# Mutating a minibinder against the sulfurtransferase DsrE

The target is DsrE from Pseudomonadota: MSLCFAILVTGQPYSDQSSQTALDFCKAIIERHHTIYRVFFFNDGVHCANRLITPPQDETSISKQWLTLQGSHNLDMVVCVSSALRRGIIDQKEAERYNLDSHNMSQGFSIGGLGQWVDACINADRIIRFGS

The starting design is a 64-residue minibinder: RRRIAVDFEILIEALEEMSREVRERRDPEDRKSLRRLLRWMIREAREAGNEEAVRAIKELLREQ

Predicted complex (target, then binder):
């Protein structure tokens, strides 16, 4: 039986295992032929979208791991706009809007609001949170 | 027929986190979305028979 999942990521990457656990969970349910309605990054989870975080030499960045998964399975990866702006996670459009000289959000992520999380909760079969 | 198959205590922690963030930012659109989410979650908790979750989520709604 195929289930549809809404995934909430709130834990800061590299500070705890919750975002890596979320990645592993997403891979596992896709392997089991389930679907992901949306992955929503909220609060400190928005740091997953920061392409500038540079891990130690032998580790792949969390942002790149999410992008790999997004590219393979067309994931809808949405970053909460309010959480992102407060934490300095900025895409090109928001950088221009706020007259900032740089931006750091990976292109596979999109900006959205809590309304898109509400939408995912209503339309999914399962709601799973990964956070500290 | 859809059910929330997740520990409501863990979901309530997420809702509390969201509630704090929304109160701090004072964005009316976020508040509206959060209130909609809380009302929806109350219905899901009732369908699951989890009265403790219903009471906890109602308290979060009153705080908004």
């Amino acid at each position: 039986m195929s289930l549809c999942f809404a995934i909430l990521v709130t834990g800061q990457p590299y500070s705890d295992q919750s975002s890596q656990t979320a990645l592993d969970f997403c891979k596992a349910i896709i392997e089991r032929h389930h679907t992901i309605y949306r992955v929503f990054f909220f609060n400190d989870g928005v740091h997953c979208a920061n392409r500038l975080i540079t891990p130690p030499q032998d580790e792949t960045s969390i942002s790149k791991q999410w992008l790999t998964l997004q590219g393979s399975h067309n994931l809808d990866m949405v970053v909460c706009v309010s959480s992102a702006l407060r934490r300095g996670i900025i895409d090109q459009k928001e950088a221009e809007r706020y007259n900032l000289d740089s931006h750091n959000m990976s292109q596979g992520f999109s900006i959205g609001g809590l309304g898109q999380w509400v939408d995912a909760c209503i339309n999914a079969d399962r709601i799973i949170r990964f956070g500290s | 027929r859809r059910r929330i198959a997740v520990d409501f205590e863990i979901l309530i922690e997420a809702l509390e986190e969201m509630s704090r963030e929304v109160r701090e930012r004072r964005d009316p659109e976020d508040r509206k979305s959060l209130r909609r989410l809380l009302r929806w979650m109350i219905r899901e908790a009732r369908e699951a028979g989890n009265e403790e979750a219903v009471r906890a989520i109602k308290e979060l709604l009153r705080e908004q």

The site on the target combines strand residues Leu8, Phe42 and Ile127 with helical Leu114, Trp117, Val118 and Cys121. Alongside this hydrophobic surface lie Arg86, Arg87 and Arg129. The binder faces it with two helices and an N-terminal loop.

All structures and binding effects here are computed, not measured. Each variant mutates the binder and is compared with the template, the best design up to that point.

## Tyrosine in place of Met18

Met18, in the binder's first helix, rests against the target's Leu8, Phe42, Leu114 and Trp117. What happens with an aromatic ring here?

Prediction: The modelled interface deteriorates sharply, and no reliable pose emerges. Flexible methionine can probably follow the contours of this pocket in a way that rigid, hydroxyl-tipped tyrosine cannot.

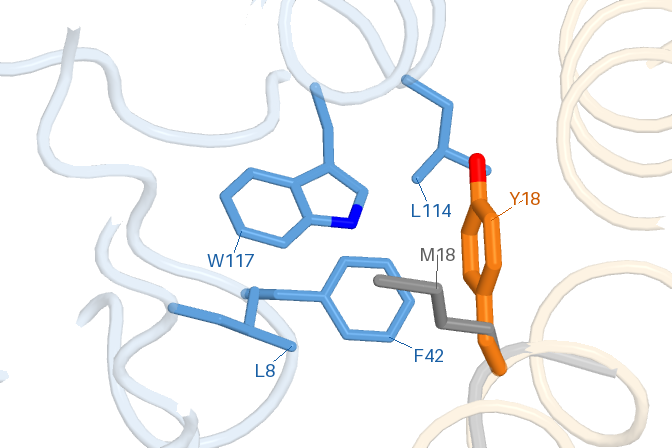
Tyrosine in place of Met18, overlaid on the template's pose, with the old side chain gray, the new one orange and target Leu8, Phe42, Leu114 and Trp117 blue. In every panel, a dashed line is a polar contact in that particular model; the discussion ignores those that don't recur across predictions.

## Phenylalanine in place of Ala14

One turn earlier, Ala14 touches the target's Arg129. How does phenylalanine fare there?

Prediction: A large deterioration follows, leaving the binder's placement uncertain. The ring may be too bulky and stiff for the space between helix and target.

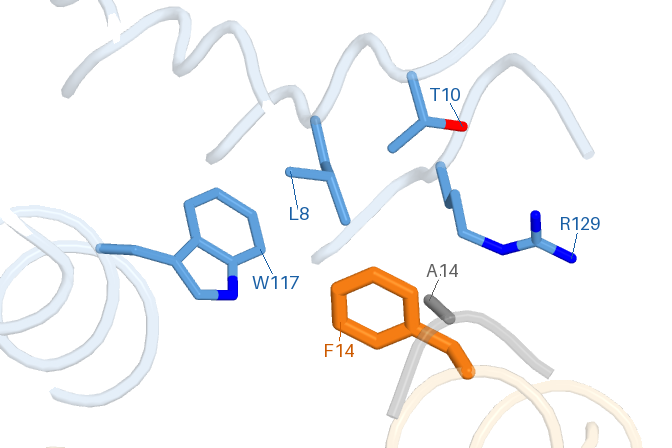
Phenylalanine in place of Ala14, with target Leu8, Thr10, Trp117 and Arg129.

## Phenylalanine in place of Ser33

Ser33, in the second helix, lies against the target's Leu114. What does a large hydrophobic side chain do here?

Prediction: The modelled interface deteriorates badly, again without a dependable pose. Serine likely permits a close approach that the ring obstructs.

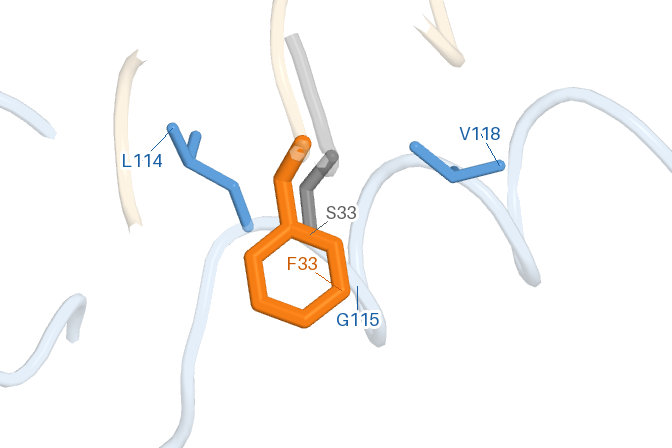
Phenylalanine in place of Ser33, with target Leu114, Gly115 and Val118.

## Asparagine in place of Ile10

Ile10 leans on the target's Arg129 from the first helix. Does a polar residue suit this spot?

Prediction: The modelled interface improves, and this variant becomes the template. Asn10 still touches Arg129, while new contacts join binder Leu11 to target Ile127 and binder Leu37 to target Val118. Binder Glu21 also gains a hydrogen bond to target Ser83. An amide may sit more comfortably beside the arginine, letting both helices settle.

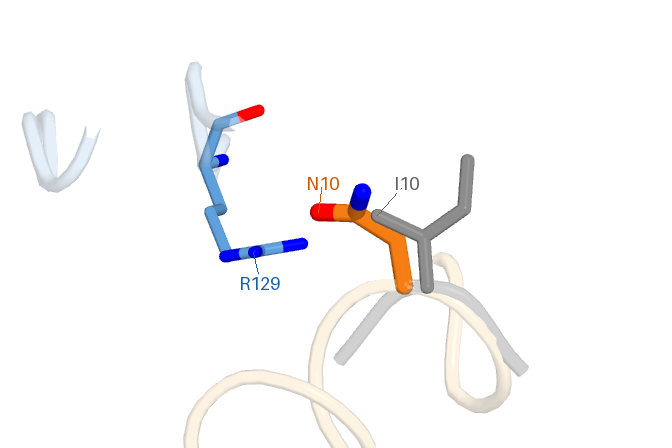
Asparagine in place of Ile10, with target Arg129.

## Glutamine in place of Met18

Met18 contacts the target's Leu8, Phe42, Leu114 and Trp117. Can glutamine, of similar length, stand in?

Prediction: No, the modelled interface deteriorates severely and the pose becomes unreliable. Burying an amide among these hydrophobic groups is probably costly. Together with tyrosine, this suggests the pocket needs both flexibility and nonpolar character.

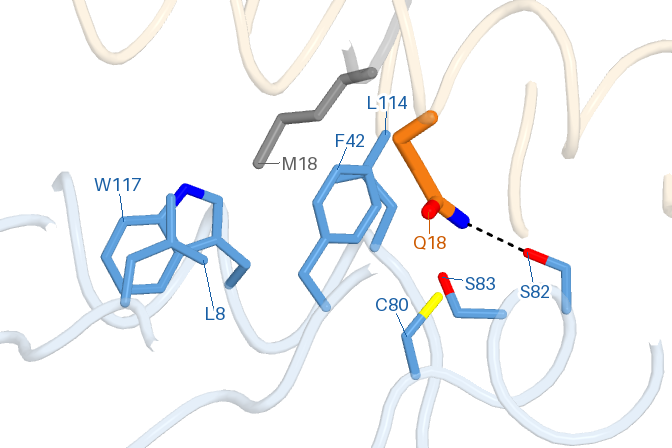
Glutamine in place of Met18, with target residues including Leu8, Phe42, Leu114 and Trp117.

## Glutamine in place of Ala14

Ala14 offers the target's Arg129 only a methyl group. What comes of a longer, neutral side chain?

Prediction: The modelled interface holds about level, so alanine stays. Gln14 keeps the Arg129 contact, reaches target Leu8 and Trp117, and hydrogen bonds to the latter. Binder Asn10 trades its packing on Arg129 for a bond to that residue's backbone. A flexible chain apparently fits, though the polar burial may offset its added contacts.

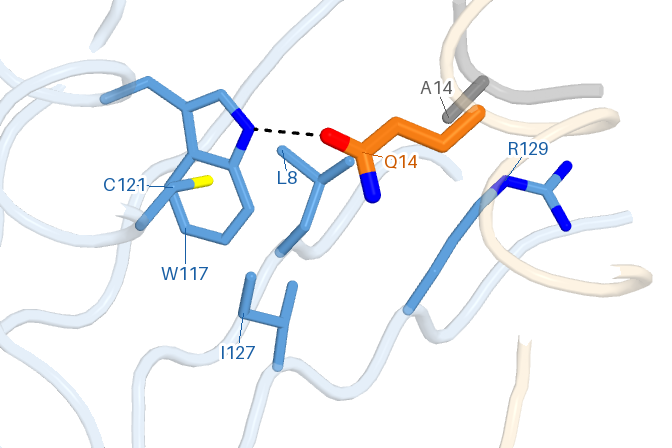
Glutamine in place of Ala14, with target Leu8, Trp117, Cys121, Ile127 and Arg129.

## Phenylalanine in place of Leu11

Leu11, in the first helix, meets the target's Ile127. How does a broader side chain compare?

Prediction: Little changes in the quality of the modelled interface, and leucine remains. Phe11 adds contacts with target Leu8, Trp117 and Arg129, but binder Asp30 loses its hydrogen bond to target Ser82, and binder Leu37 leaves target Val118. Gains on one helix seem to cancel losses on the other.

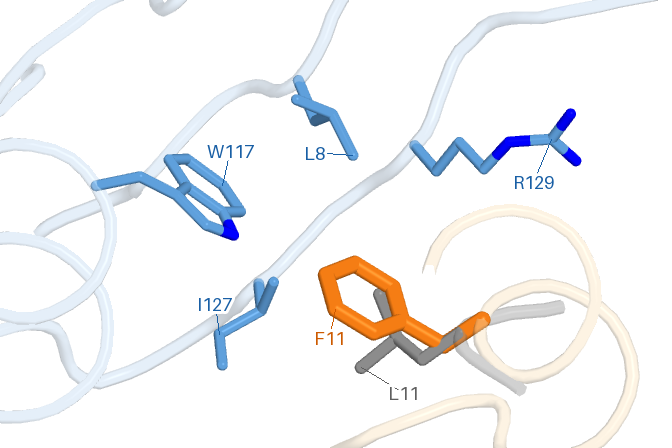
Phenylalanine in place of Leu11, with target Leu8, Trp117, Ile127 and Arg129.

## Valine in place of Asn10

Asn10 sits against the target's Arg129. What if this position is small but hydrophobic?

Prediction: The modelled interface deteriorates. Val10 maintains the arginine contact, yet binder Leu37 slips off target Val118. Valine and the original isoleucine are both nonpolar and branched next to the backbone, a combination this position appears to disfavor.

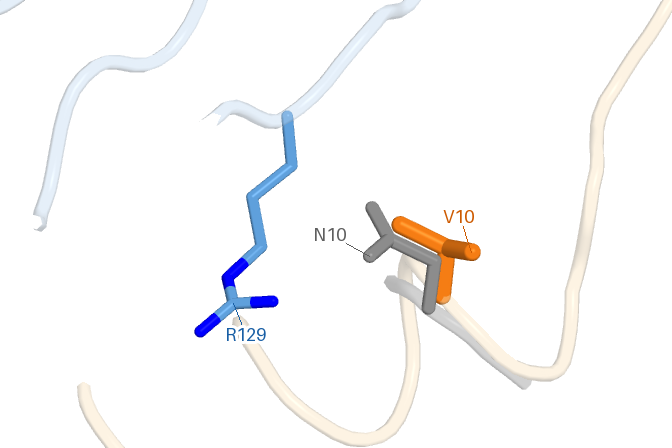
Valine in place of Asn10, with target Arg129.

## Glutamate in place of Ala14

Ala14 neighbors the target's positively charged Arg129. What is the effect of an opposite charge?

Prediction: The modelled interface deteriorates greatly. Glu14 does form a salt bridge with Arg129, and it hydrogen bonds to target Asn43. However, binder Glu13 loses its own bridge to that arginine, and binder Ala5 and Leu11 lose touch with target Arg126 and Ile127, respectively. Since glutamine is tolerated, the likely problem is charge, crowded between the binder's Glu13 and Glu17.

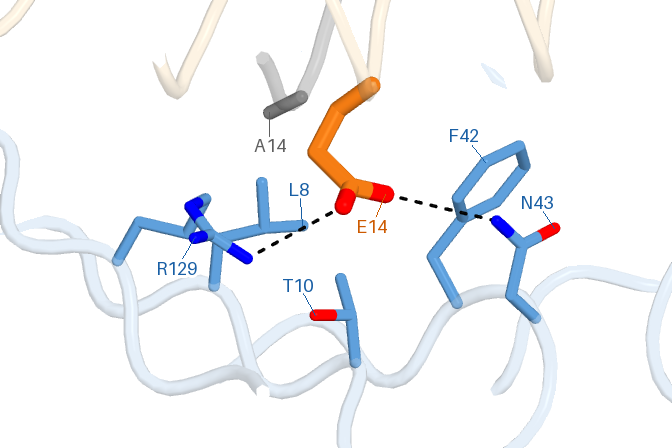
Glutamate in place of Ala14, with target Leu8, Thr10, Phe42, Asn43 and Arg129.

## Tryptophan in place of Asp30

Asp30, in the second helix, hydrogen bonds to the target's Ser82 and touches its Leu114. How does tryptophan do?

Prediction: The result is a deterioration of the modelled interface. Trp30 spreads across target Cys80, Val81, Ser82, Gly113 and Leu114 but gives up the hydrogen bond. Binder Glu21 picks up a bond to Ser82 while losing its salt bridge with target Arg87. The extra surface may not repay this disturbance of the polar network.

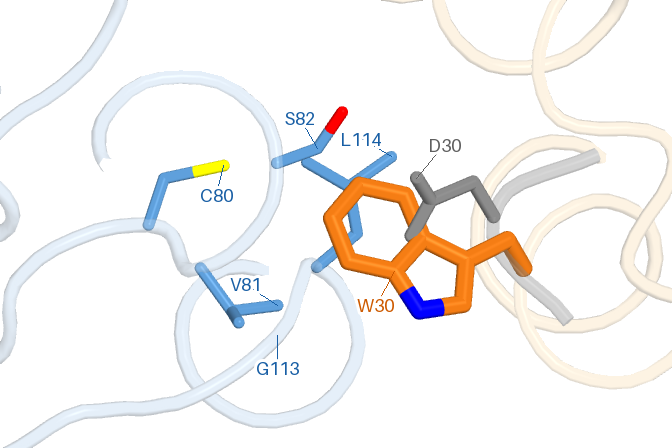
Tryptophan in place of Asp30, with target Cys80, Val81, Ser82, Gly113 and Leu114.

## Methionine in place of Leu11

Leu11 is in contact with the target's Ile127. Does an unbranched side chain make a difference?

Prediction: Yes, the modelled interface improves, and Met11 joins the template. It touches the same isoleucine, and binder Ala5 gains a backbone-to-backbone hydrogen bond with that residue. Methionine's pliability may let the binder's loop lie closer to the target strand.

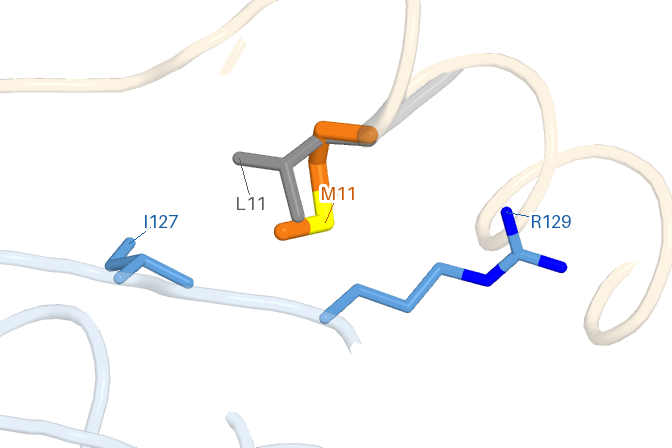
Methionine in place of Leu11, with target Ile127 and Arg129.

## Lysine in place of Arg25, serine in place of Asp30, phenylalanine in place of Ser33

Binder Arg25 touches the target's Ser82 and its like-charged Arg86. Binder Asp30 bonds to Ser82 and, like Ser33, contacts target Leu114. What happens when all three change?

Prediction: The modelled interface deteriorates drastically, with no trustworthy pose. Phe33 had this effect alone in the starting design, making it the likely cause. The other mutations cannot be judged separately.

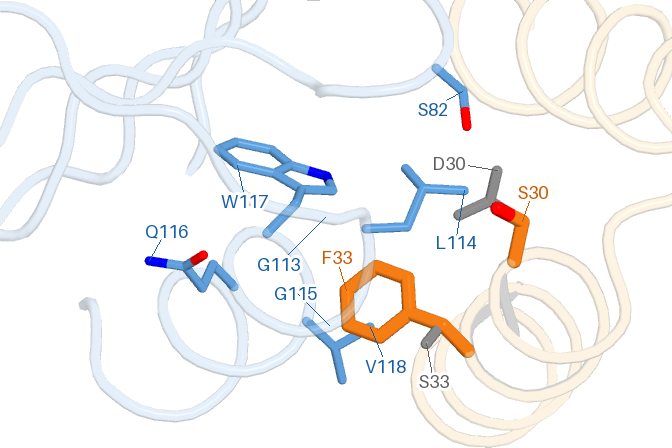
Phenylalanine in place of Ser33 and serine in place of Asp30, overlaid on the template's pose, with target residues including Ser82, Leu114 and Val118.

## Proline in place of Asn10, glutamine in place of Glu24 and Glu44

Binder Asn10 touches target Arg129, binder Glu24 forms a salt bridge with target Arg86, and Glu44, in the second helix, has no lasting partner on the target. How does this combination perform?

Prediction: The modelled interface is about as good as before, and the template stands. Pro10 hydrogen bonds to Arg129 through backbone, and Gln24 keeps a hydrogen bond to Arg86, while Gln44 stays unengaged. Binder Glu21 and Leu37 lose their links to target Ser83 and Val118, respectively. Individual effects could be masking one another.

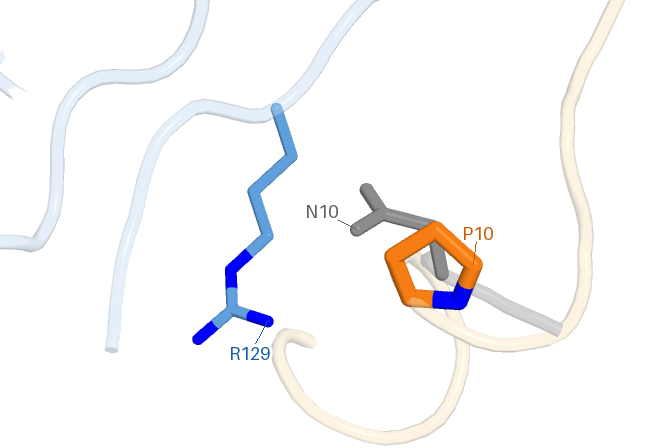
Proline in place of Asn10, with target Arg129.

## Isoleucine in place of Arg2

In the template, Arg2 of the binder's loop touches the target's Met1. What follows from making it hydrophobic?

Prediction: The modelled interface deteriorates. Ile2 merely grazes target Asp125 and Arg126, and the backbone bond between binder Ala5 and target Ile127 disappears. A nonpolar residue may be a poor match for this charged edge, unsettling the loop.

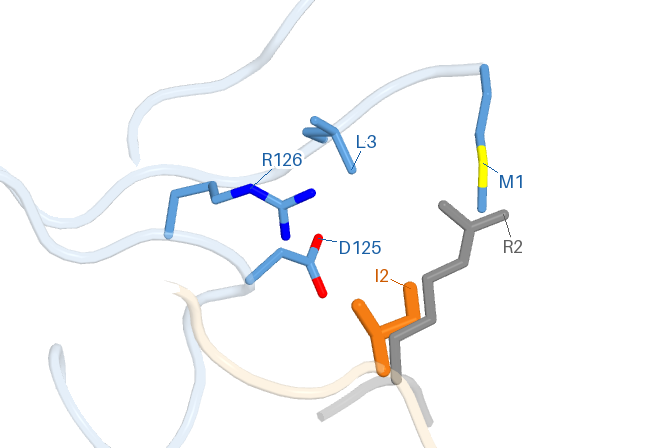
Isoleucine in place of Arg2, with target Met1, Leu3, Asp125 and Arg126.

## Glutamate in place of Ile4, phenylalanine in place of Met41, leucine in place of Glu44

Ile4, in the binder's loop, rests on the target's Ile127. In the second helix, Met41 only brushes that residue and Glu44 makes no sustained contact. What do these mutations do together?

Prediction: An improvement in the modelled interface carries all three into the template. Phe41 lies against target Cys121 and Ile127, Leu44 lightly touches Ile127, and Glu4 has no regular target contact. Binder Met11 leaves Ile127, and binder Ala5 loses its contacts with target Asp125 and Arg126. The second helix may now cover this hydrophobic patch better, though no single mutation can be credited.

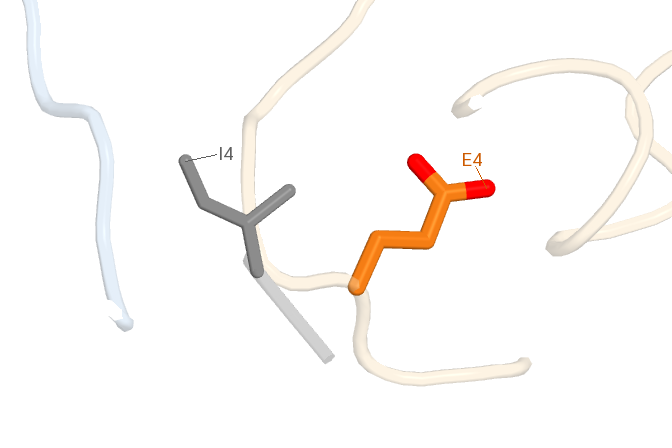
Glutamate in place of Ile4, with the old binder overlaid on the new pose and no target residue near enough to draw.

## Lysine in place of Arg2

Arg2 now has no persistent contact with the target. Does the choice of basic residue matter?

Prediction: The modelled interface is essentially unchanged, so arginine is kept. Lys2 is equally detached, as might be expected for a swap that preserves charge away from the contact surface.

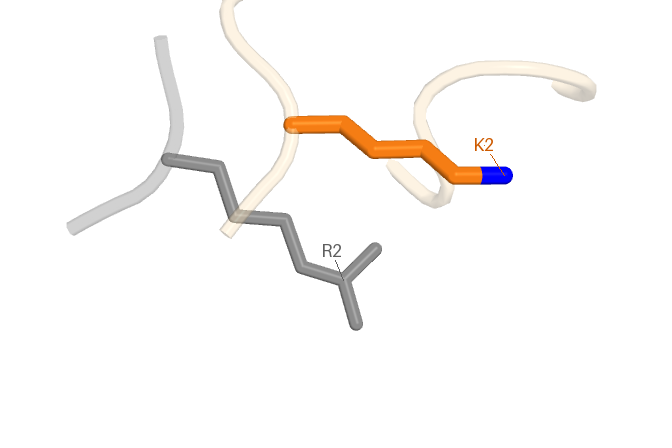
Lysine in place of Arg2, with the old binder overlaid on the new pose and no target residue within drawing range.

## Glycine in place of Ala5

Ala5 pairs its backbone with that of the target's Ile127. What does removing its methyl group do?

Prediction: The modelled interface deteriorates. The hydrogen bond goes, as does binder Val6's contact with Ile127. Glycine could form the same bond, but its extra freedom probably makes the loop harder to hold in position.

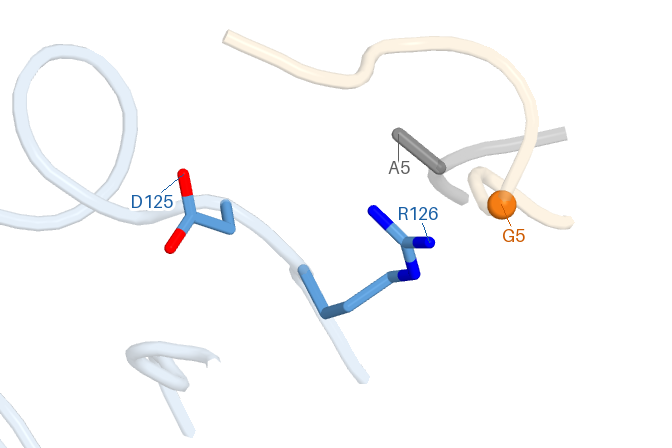
Glycine in place of Ala5, with target Asp125 and Arg126.

## Alanine in place of Glu24

Glu24, in the first helix, makes a salt bridge with the target's Arg86. How much depends on it?

Prediction: The modelled interface stays roughly even, and the template is retained. Ala24 scarcely reaches Arg86, and binder Glu21 loses its bond to target Ser83. The bridge may be dispensable because Glu21 also pairs with Arg86.

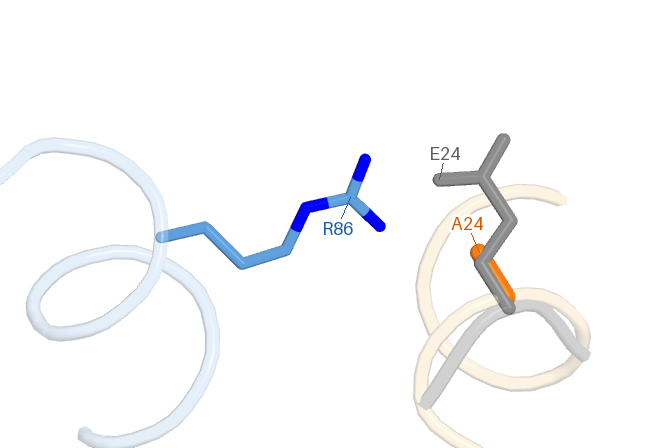
Alanine in place of Glu24, with target Arg86.

## The resulting design

The best design carries Glu4, Asn10, Met11, Phe41 and Leu44. Its modelled interface is much improved over the start and is predicted with confidence.

Its sequence is: RRREAVDFENMIEALEEMSREVRERRDPEDRKSLRRLLRWFIRLAREAGNEEAVRAIKELLREQ

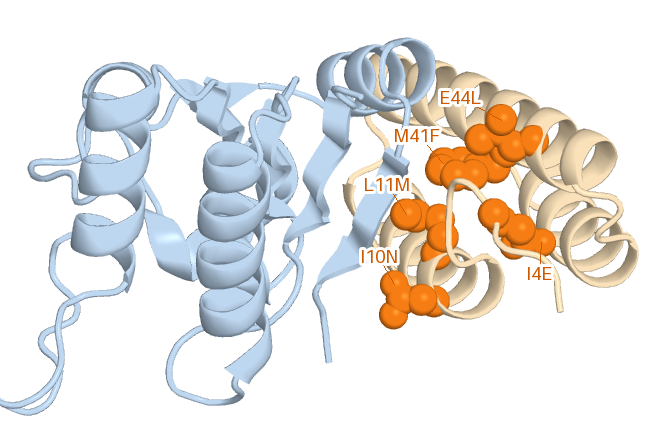
The final complex, with the target pale blue, the binder pale orange and the mutated side chains as orange spheres.

## What DsrE wants from a binder

The predictions favor a flexible, nonpolar methionine at binder position 18, among the target's Leu8, Phe42, Leu114 and Trp117. Beside it, binder Leu37, Trp40 and Phe41 cover the target's hydrophobic patch from Trp117 to Ile127. Methionine is preferred at binder position 11, although its direct contact does not persist.

Around this core, the models place binder Glu13 and Glu17 against target Arg129, and binder Glu21 against target Arg86 and Arg87, with Glu24 less important. They favor asparagine over isoleucine or valine at binder position 10, alanine or glutamine at 14, a small residue at 33, and alanine at 5 to support backbone pairing with target Ile127.

They disfavor aromatic rings at binder positions 14, 18 and 33, glutamine at 18, another negative charge at 14, tryptophan at 30, isoleucine at 2 and glycine at 5. An added contact appears most useful when the existing ones can stay in place.